Engineer: The target is an Hpt domain-containing protein from Oxalobacteraceae: MNTMIYTHCKPALLLDTVGGDREVFLELAEIFVRESTECLAHLTSAAQAGNIVQMGYQSHSLKGTVGPLGANTLTAMLFAIEEECSRKECVCDKQRLARILTELQQVNREMQHYIAHL

The starting nanobody, numbered sequentially, is: QVQLQESGGGLVQAGSSLRLACAATGSISRLNAMGWYRQAPGKQRGMVAIITSSGITKYADSVKGRFTISRDNAKNTVYLQMNSLKPEDTATYYCHAFVRVRPSGSSYFDNYWGQGTQVTVSS

The two are predicted to dock like this:
């Protein structure tokens, strides 16, 4: 049994999308991991500044970046923020940001593990 | 927002050639990968060819040597040259892209599918 650690994302979905090609998968996976980290930093800055417009934009961006990885829990968290921001009612305090950070760290850890074992 | 538009499909006889084009429009900062996929009735959608921004090209075994993928970065367009077409190549051909989108000074990453173009190869 060699599939037991992928509960925060589904790296096989990205591999299937690229036709099982390892080289294309690796190029895209590394981009997704890097870009998701940058998006979270921007979301955090927007939330600290109380900038609801940027919070909505950065939540949408991170959701789009991690969606192809099958990160369903994280996507749901980000969708909720995006919806709240569209209504100008978003409250994304330190605890909420910490939960998002923790989930992204798990997604990226699983992606790095999958990349390392190709 | 990004849109992908396929063109170049049609009805041809076996042995003929077709060239498909997929144009990506919108505030695009980088096309990280683009590809062609096809789906015949009753079958799953399958990869035909992919080209990445680093220049990697990959093909399904069933089309190697007959199909060539290429891109025009200036026009954000990918092409599929399909030679020696067979009835088995009959399908709806879809364009797919992983893109970095940049509206006015901010950017995000996403992926998009086109609506498809029909290719029919008669025997």
């Amino acid at each position: 049994m060699n599939t037991m650690i992928y509960t925060h994302c589904k790296p096989a979905l990205l591999l299937d999308t690229v036709g099982g090609d390892r080289e294309v998968f690796l190029e895209l996976a590394e981009i997704f991991v890097r870009e998701s980290t940058e998006c979270l930093a921007h979301l955090t800055s927007a939330a600290q500044a109380g900038n609801i417009v940027q919070m909505g934009y950065q939540s949408h961006s991170l959701k789009g970046t991690v969606g192809p990885l099958g990160a369903n829990t994280l996507t749901a968290m980000l969708f909720a923020i995006e919806e709240e921001c569209s209504r100008k009612e978003c409250v994304c305090d330190k605890q909420r940001l910490a939960r998002i950070l923790t989930e992204l760290q798990q997604v990226n850890r699983e992606m790095q593990h999958y990349i390392a074992h190709l | 927002q990004v849109q992908l538009q396929e063109s170049g499909g049609g009805l041809v006889q076996a042995g003929s050639s077709l060239r498909l084009a997929c144009a990506a429009t919108g505030s695009i900062s980088r096309l990280n990968a683009m590809g062609w996929y096809r789906q015949a009735p009753g079958k799953q959608r399958g990869m035909v060819a992919i080209i990445t921004s680093s220049g990697i090209t990959k093909y399904a075994d069933s089309v190697k040597g007959r199909f060539t993928i290429s891109r025009d970065n200036a026009k954000n367009t990918v092409y599929l040259q399909m030679n020696s077409l067979k009835p088995e190549d009959t399908a709806t051909y879809y364009c797919h892209a992983f893109v970095r989108v940049r509206p006015s000074g901010s950017s995000y990453f996403d992926n998009y599918w086109g609506q498809g173009t029909q290719v029919t190869v008669s025997s």

Analyst: All structures and binding outcomes here are computed predictions, not measurements.

Engineer: The binder's Val101, in CDR3, has no steady target contact. Would I regret ordering isoleucine in its place?

Analyst: Not really; predicted binding is unchanged. Isoleucine makes no steady contact either, so the starting design remains the current lead.

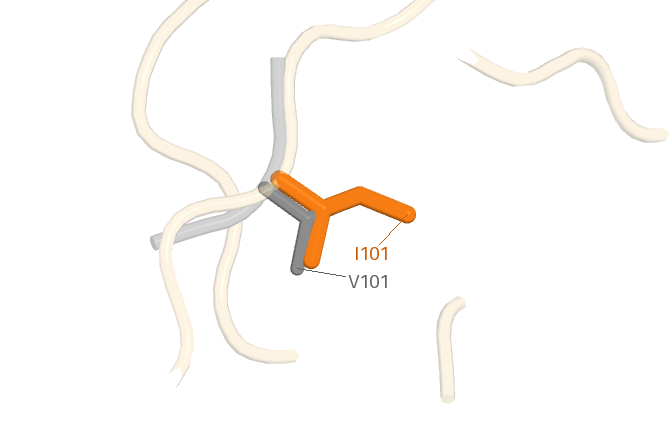
Isoleucine in place of Val101, with the old side chain gray and the new one orange; target residues, blue in close-ups, are too distant to appear. Only one of the repeated predictions is pictured each time, with dashes for its possible hydrogen bonds; a bond that most other predictions lack is treated as absent in the text.

Engineer: The backbone of CDR3's Ser107 hydrogen-bonds to target Ser61. Tell me whether arginine in place of Ser107 affects binding.

Analyst: It doesn't appear to in the model, so serine stays. Arginine trades that bond for a salt bridge with target Glu35, which the binder's Arg100 already pairs with, perhaps leaving little to gain.

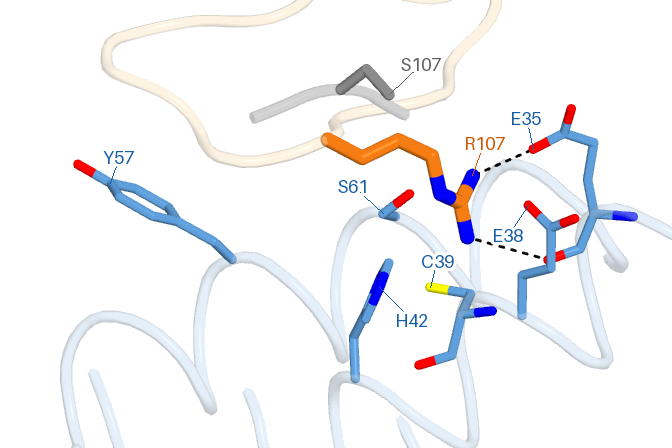
Arginine in place of Ser107, with target Glu35, Tyr57 and Ser61.

Engineer: Asn111 in CDR3 grazes target Pro68. With valine in its place, would the binder hold on more firmly?

Analyst: No, less firmly, the prediction says, and the variant has no reliable placement on the target. So faint an original contact doesn't explain that. Asparagine stays.

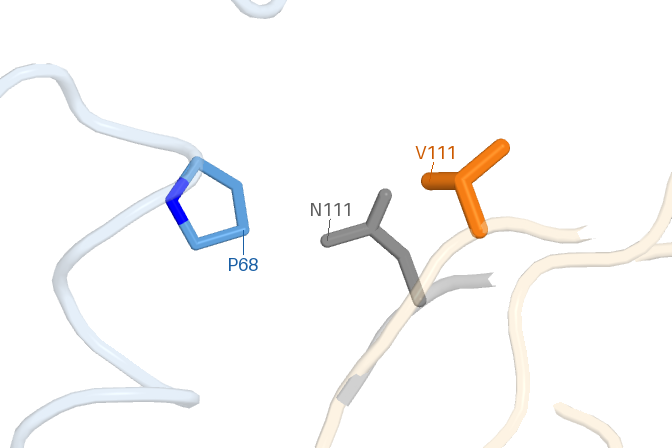
Valine in place of Asn111, beside target Pro68.

Engineer: Ile56 in CDR2 rests against target Glu23. What does threonine in its place do to the strength of the complex?

Analyst: Nothing notable is predicted. The smaller threonine only brushes Glu23, and the binder's Asn32 loses contact with target Ile31, suggesting neither contact is critical. Isoleucine stays.

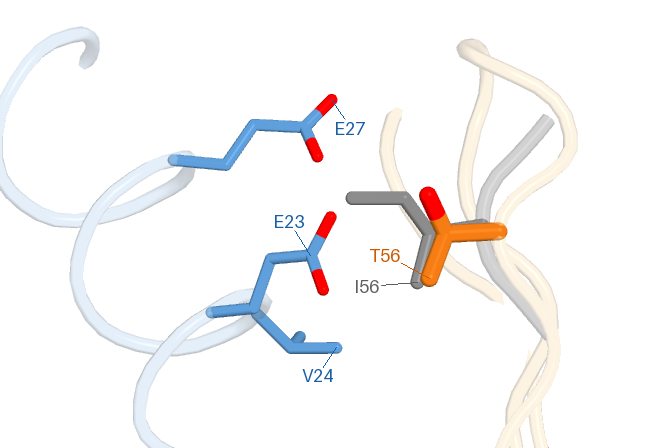
Threonine in place of Ile56, with target Glu23, Val24 and Glu27.

Engineer: Pro103 in CDR3 just reaches target Tyr57. Is methionine in place of Pro103 something I'd regret?

Analyst: Not really; modelled binding is about the same. Methionine lies against Tyr57, but its flexible chain apparently gains too little there. The edit isn't kept.

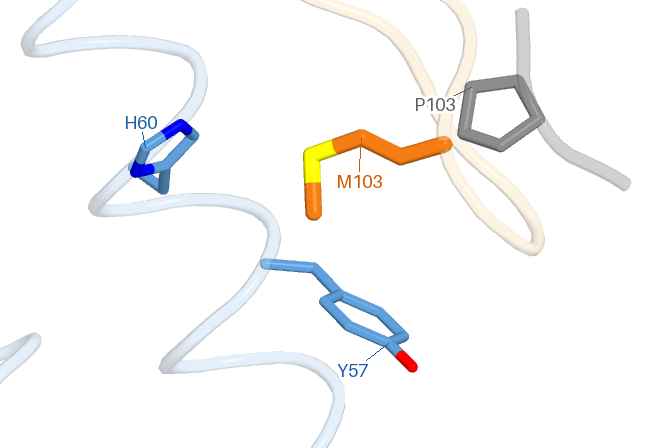
Methionine in place of Pro103, with target Tyr57 and His60.

Engineer: Phe98 in CDR3 nestles against target Leu14, Thr17, Leu28 and Phe32. Does aspartate in its place affect binding?

Analyst: It seems to: predicted binding weakens sharply, and no convincing bound arrangement emerges. Removing the ring and putting a charge against this largely hydrophobic patch are probably both costly. Phenylalanine stays.

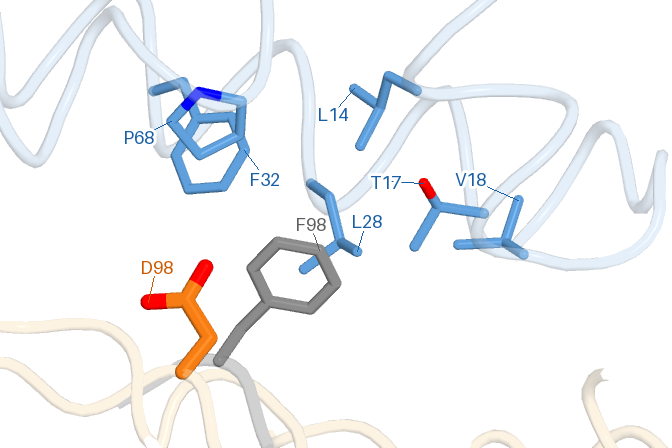
Aspartate in place of Phe98, with target Leu14, Thr17, Leu28 and Phe32.

Engineer: Back to the binder's Ser107, with its backbone bond to target Ser61. Would glycine in its place give a firmer hold?

Analyst: No, the expected hold is about as firm as before. Glycine has no steady contact, and the binder's Ile50 slips off target Val18. Since arginine is also neutral, this position seems tolerant. The current lead is still the starting design.

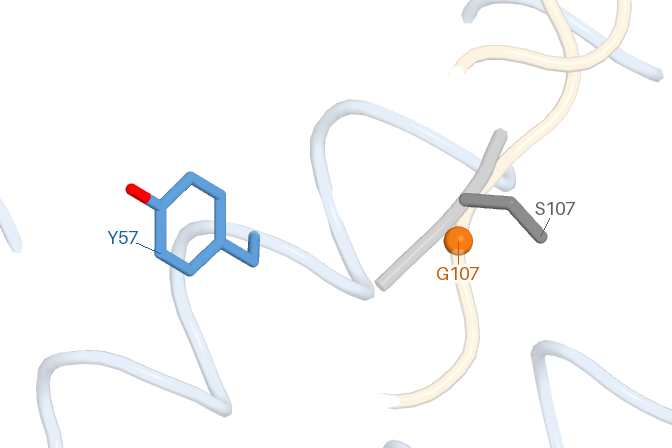
Glycine in place of Ser107, near target Tyr57.

Engineer: Phe109 in CDR3 sits against target Ile31, Phe32 and Thr65. What does asparagine in its place do to the complex?

Analyst: It strengthens it greatly in the prediction, and this variant becomes the current lead. Asparagine keeps contact with Thr65 and hydrogen-bonds to target Glu35 and Thr65. Elsewhere, the binder's Arg30 gains a salt bridge with Glu35, and its Ser53 a hydrogen bond to target Glu27. The small amide probably satisfies polar groups that a phenyl ring cannot, and may let neighboring loops settle closer.

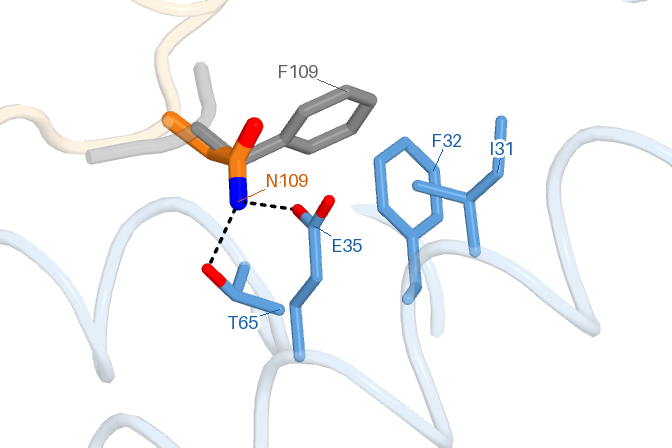
Asparagine in place of Phe109, with target Ile31, Phe32, Glu35 and Thr65.

Engineer: Thr52 in CDR2 touches target Val24 and Glu27, hydrogen-bonding to the latter. Would I regret ordering leucine in its place?

Analyst: Probably; predicted binding gets much worse, with no dependable pose. Leucine lacks the hydroxyl for Glu27 and may be too bulky here. Threonine stays.

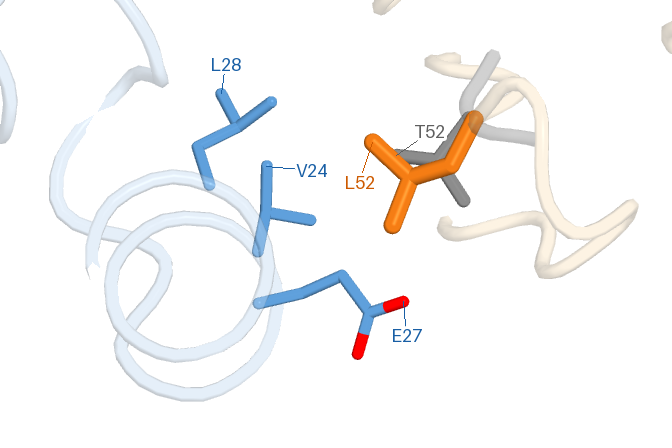
Leucine in place of Thr52, with target Val24, Glu27 and Leu28.

Engineer: Arg100 in CDR3 forms a salt bridge with target Glu35. Tell me whether tyrosine in place of Arg100 affects binding.

Analyst: It seems to: computed binding falls steeply, and the binder's placement becomes uncertain. Neutral tyrosine cannot replace the charge pairing, which is the likely cause. Arginine stays.

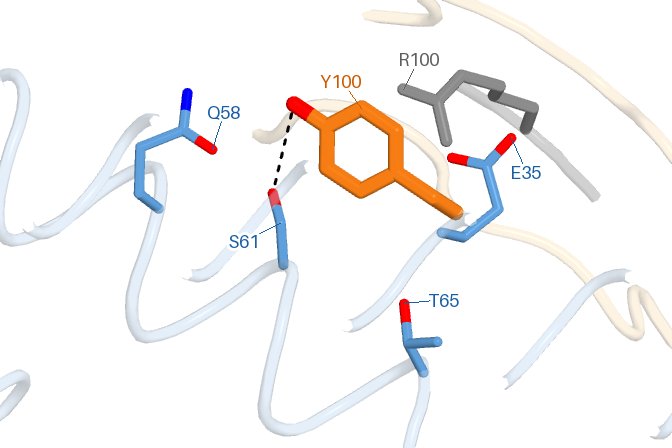
Tyrosine in place of Arg100, with target Glu35, Gln58, Ser61 and Thr65.

Engineer: Asn32 in CDR1 leans on target Ile31. Would isoleucine in its place make the binder hold more firmly?

Analyst: No, less firmly in the model, so asparagine stays. Isoleucine only skims target Leu28, Ile31 and Phe32, while the binder's Met47 loses contact with target Val18, and its Asn109 no longer sits snugly against target Thr65. Despite the hydrophobic neighbors, the branched side chain may disturb how the binder seats.

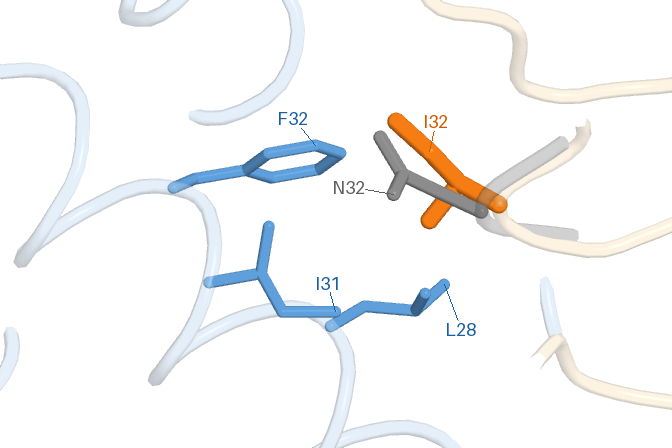
Isoleucine in place of Asn32, with target Leu28, Ile31 and Phe32.

Engineer: In the current lead, the binder's Pro103 has no steady target contact. What does tyrosine in its place do to the complex?

Analyst: It is predicted to strengthen it, so this variant becomes the current lead, keeping Asn109. Tyrosine lies against target Tyr57. A broad ring may suit that aromatic neighbor better than methionine does, though the methionine variant still has Phe109, so the comparison is imperfect.

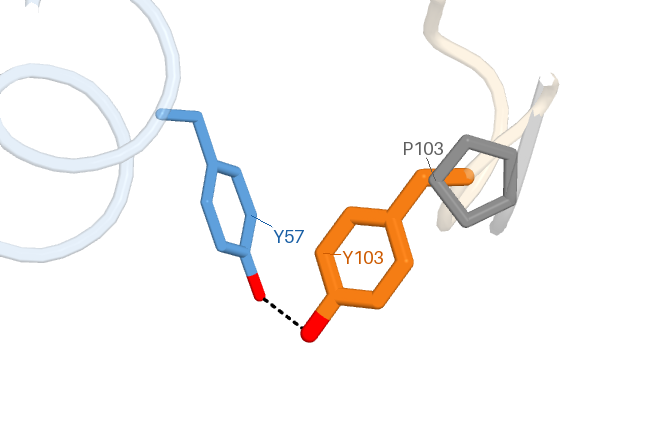
Tyrosine in place of Pro103, beside target Tyr57.

Engineer: Asp110 in CDR3 makes no steady target contact. Is leucine in its place an order I'd regret?

Analyst: Probably; modelled binding gets far worse. Leucine merely grazes target His60, which doesn't explain the loss. Aspartate may support the loop's shape, and it stays.

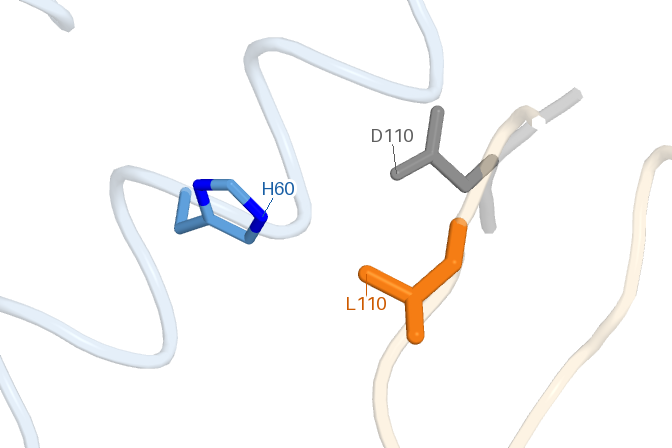
Leucine in place of Asp110, near target His60.

Engineer: Ser106 in CDR3 brushes target Gln58. Does tyrosine in place of Ser106 affect binding?

Analyst: It seems to: predicted binding improves. Tyr106 joins the binder's Tyr103 against target Tyr57, plausibly covering more of that ring. This variant, carrying Asn109 and both tyrosines, becomes the current lead.

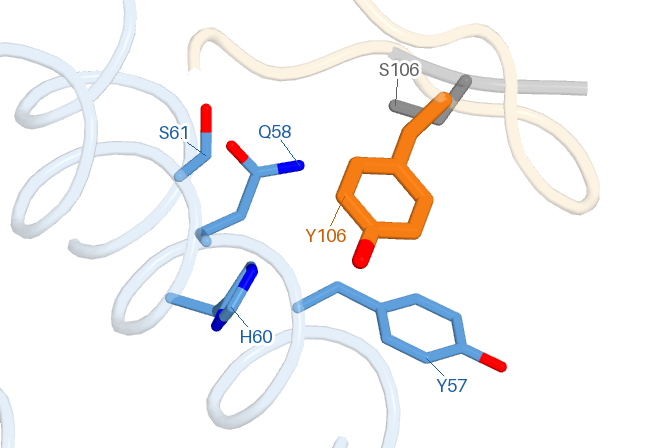
Tyrosine in place of Ser106, with target Tyr57, Gln58, His60 and Ser61.

Engineer: The binder's Asp110 now lightly touches target His60. On this background, would leucine in its place give a firmer hold?

Analyst: No, the predicted hold is again much weaker. Leucine also just brushes His60, while Lys58 in the binder's CDR2 loses both its close contact and its salt bridge with target Glu23. That distant change suggests an indirect effect on how the binder sits. Aspartate stays.

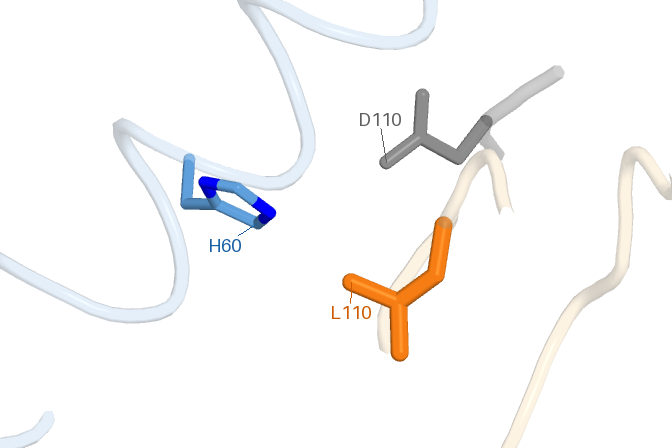
Leucine in place of Asp110 in the variant carrying Tyr106, near target His60.

Engineer: The binder's Phe98 now contacts target Leu14, Thr17, Leu28, Phe32 and Pro68. What does leucine in its place do to the complex?

Analyst: It weakens it greatly in the model, so phenylalanine stays. Leucine keeps only a faint touch on Leu28, and added contact between the binder's Arg100 and target Glu35 doesn't compensate. Taken with the aspartate variant, this suggests the patch needs the ring's size and shape as well as hydrophobicity.

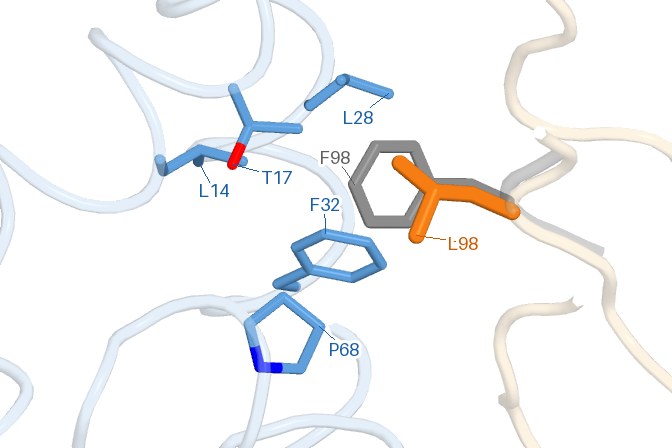
Leucine in place of Phe98, with target Leu14, Thr17, Leu28, Phe32 and Pro68.

Engineer: Which design comes out best overall?

Analyst: The one with asparagine in place of Phe109 and tyrosines in place of Pro103 and Ser106. It has a confidently modelled interface and is predicted to bind far better than the start: QVQLQESGGGLVQAGSSLRLACAATGSISRLNAMGWYRQAPGKQRGMVAIITSSGITKYADSVKGRFTISRDNAKNTVYLQMNSLKPEDTATYYCHAFVRVRYSGYSYNDNYWGQGTQVTVSS

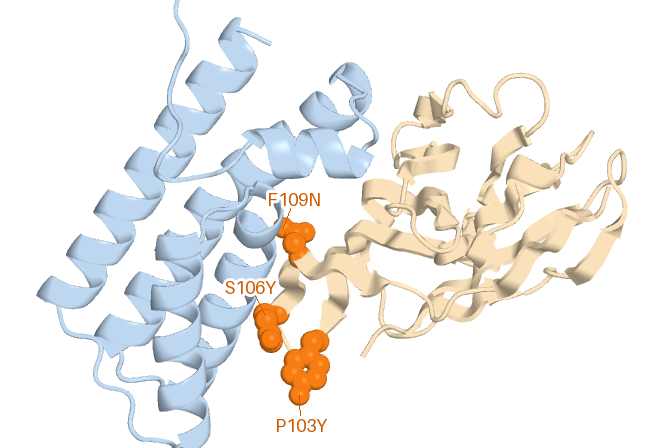
The final complex, with the target pale blue, the binder pale orange and the side chains at binder positions 103, 106 and 109 as orange spheres.

Engineer: What does this target want from a binder?

Analyst: The predictions favor phenylalanine at binder position 98, filling the hydrophobic patch around target Leu14, Leu28 and Phe32. They favor polar partners for the target's acidic residues: Arg100 and Asn109 at Glu35, and the small hydroxyl-bearing Thr52 at Glu27. The binder's Arg30, Ser53, Ser54 and Lys58 also engage acidic residues, though no variant tests them. Tyrosines at binder positions 103 and 106 suit target Tyr57, while the edits at 56, 101 and 107 make little difference.

The predictions argue against shrinking or charging the binder's Phe98, or replacing its Thr52 or Arg100 with side chains that cannot keep their bonds to glutamate. They also disfavor the hydrophobic replacements for its Asn32, Asp110 and Asn111: a residue with little target contact is not necessarily free to change.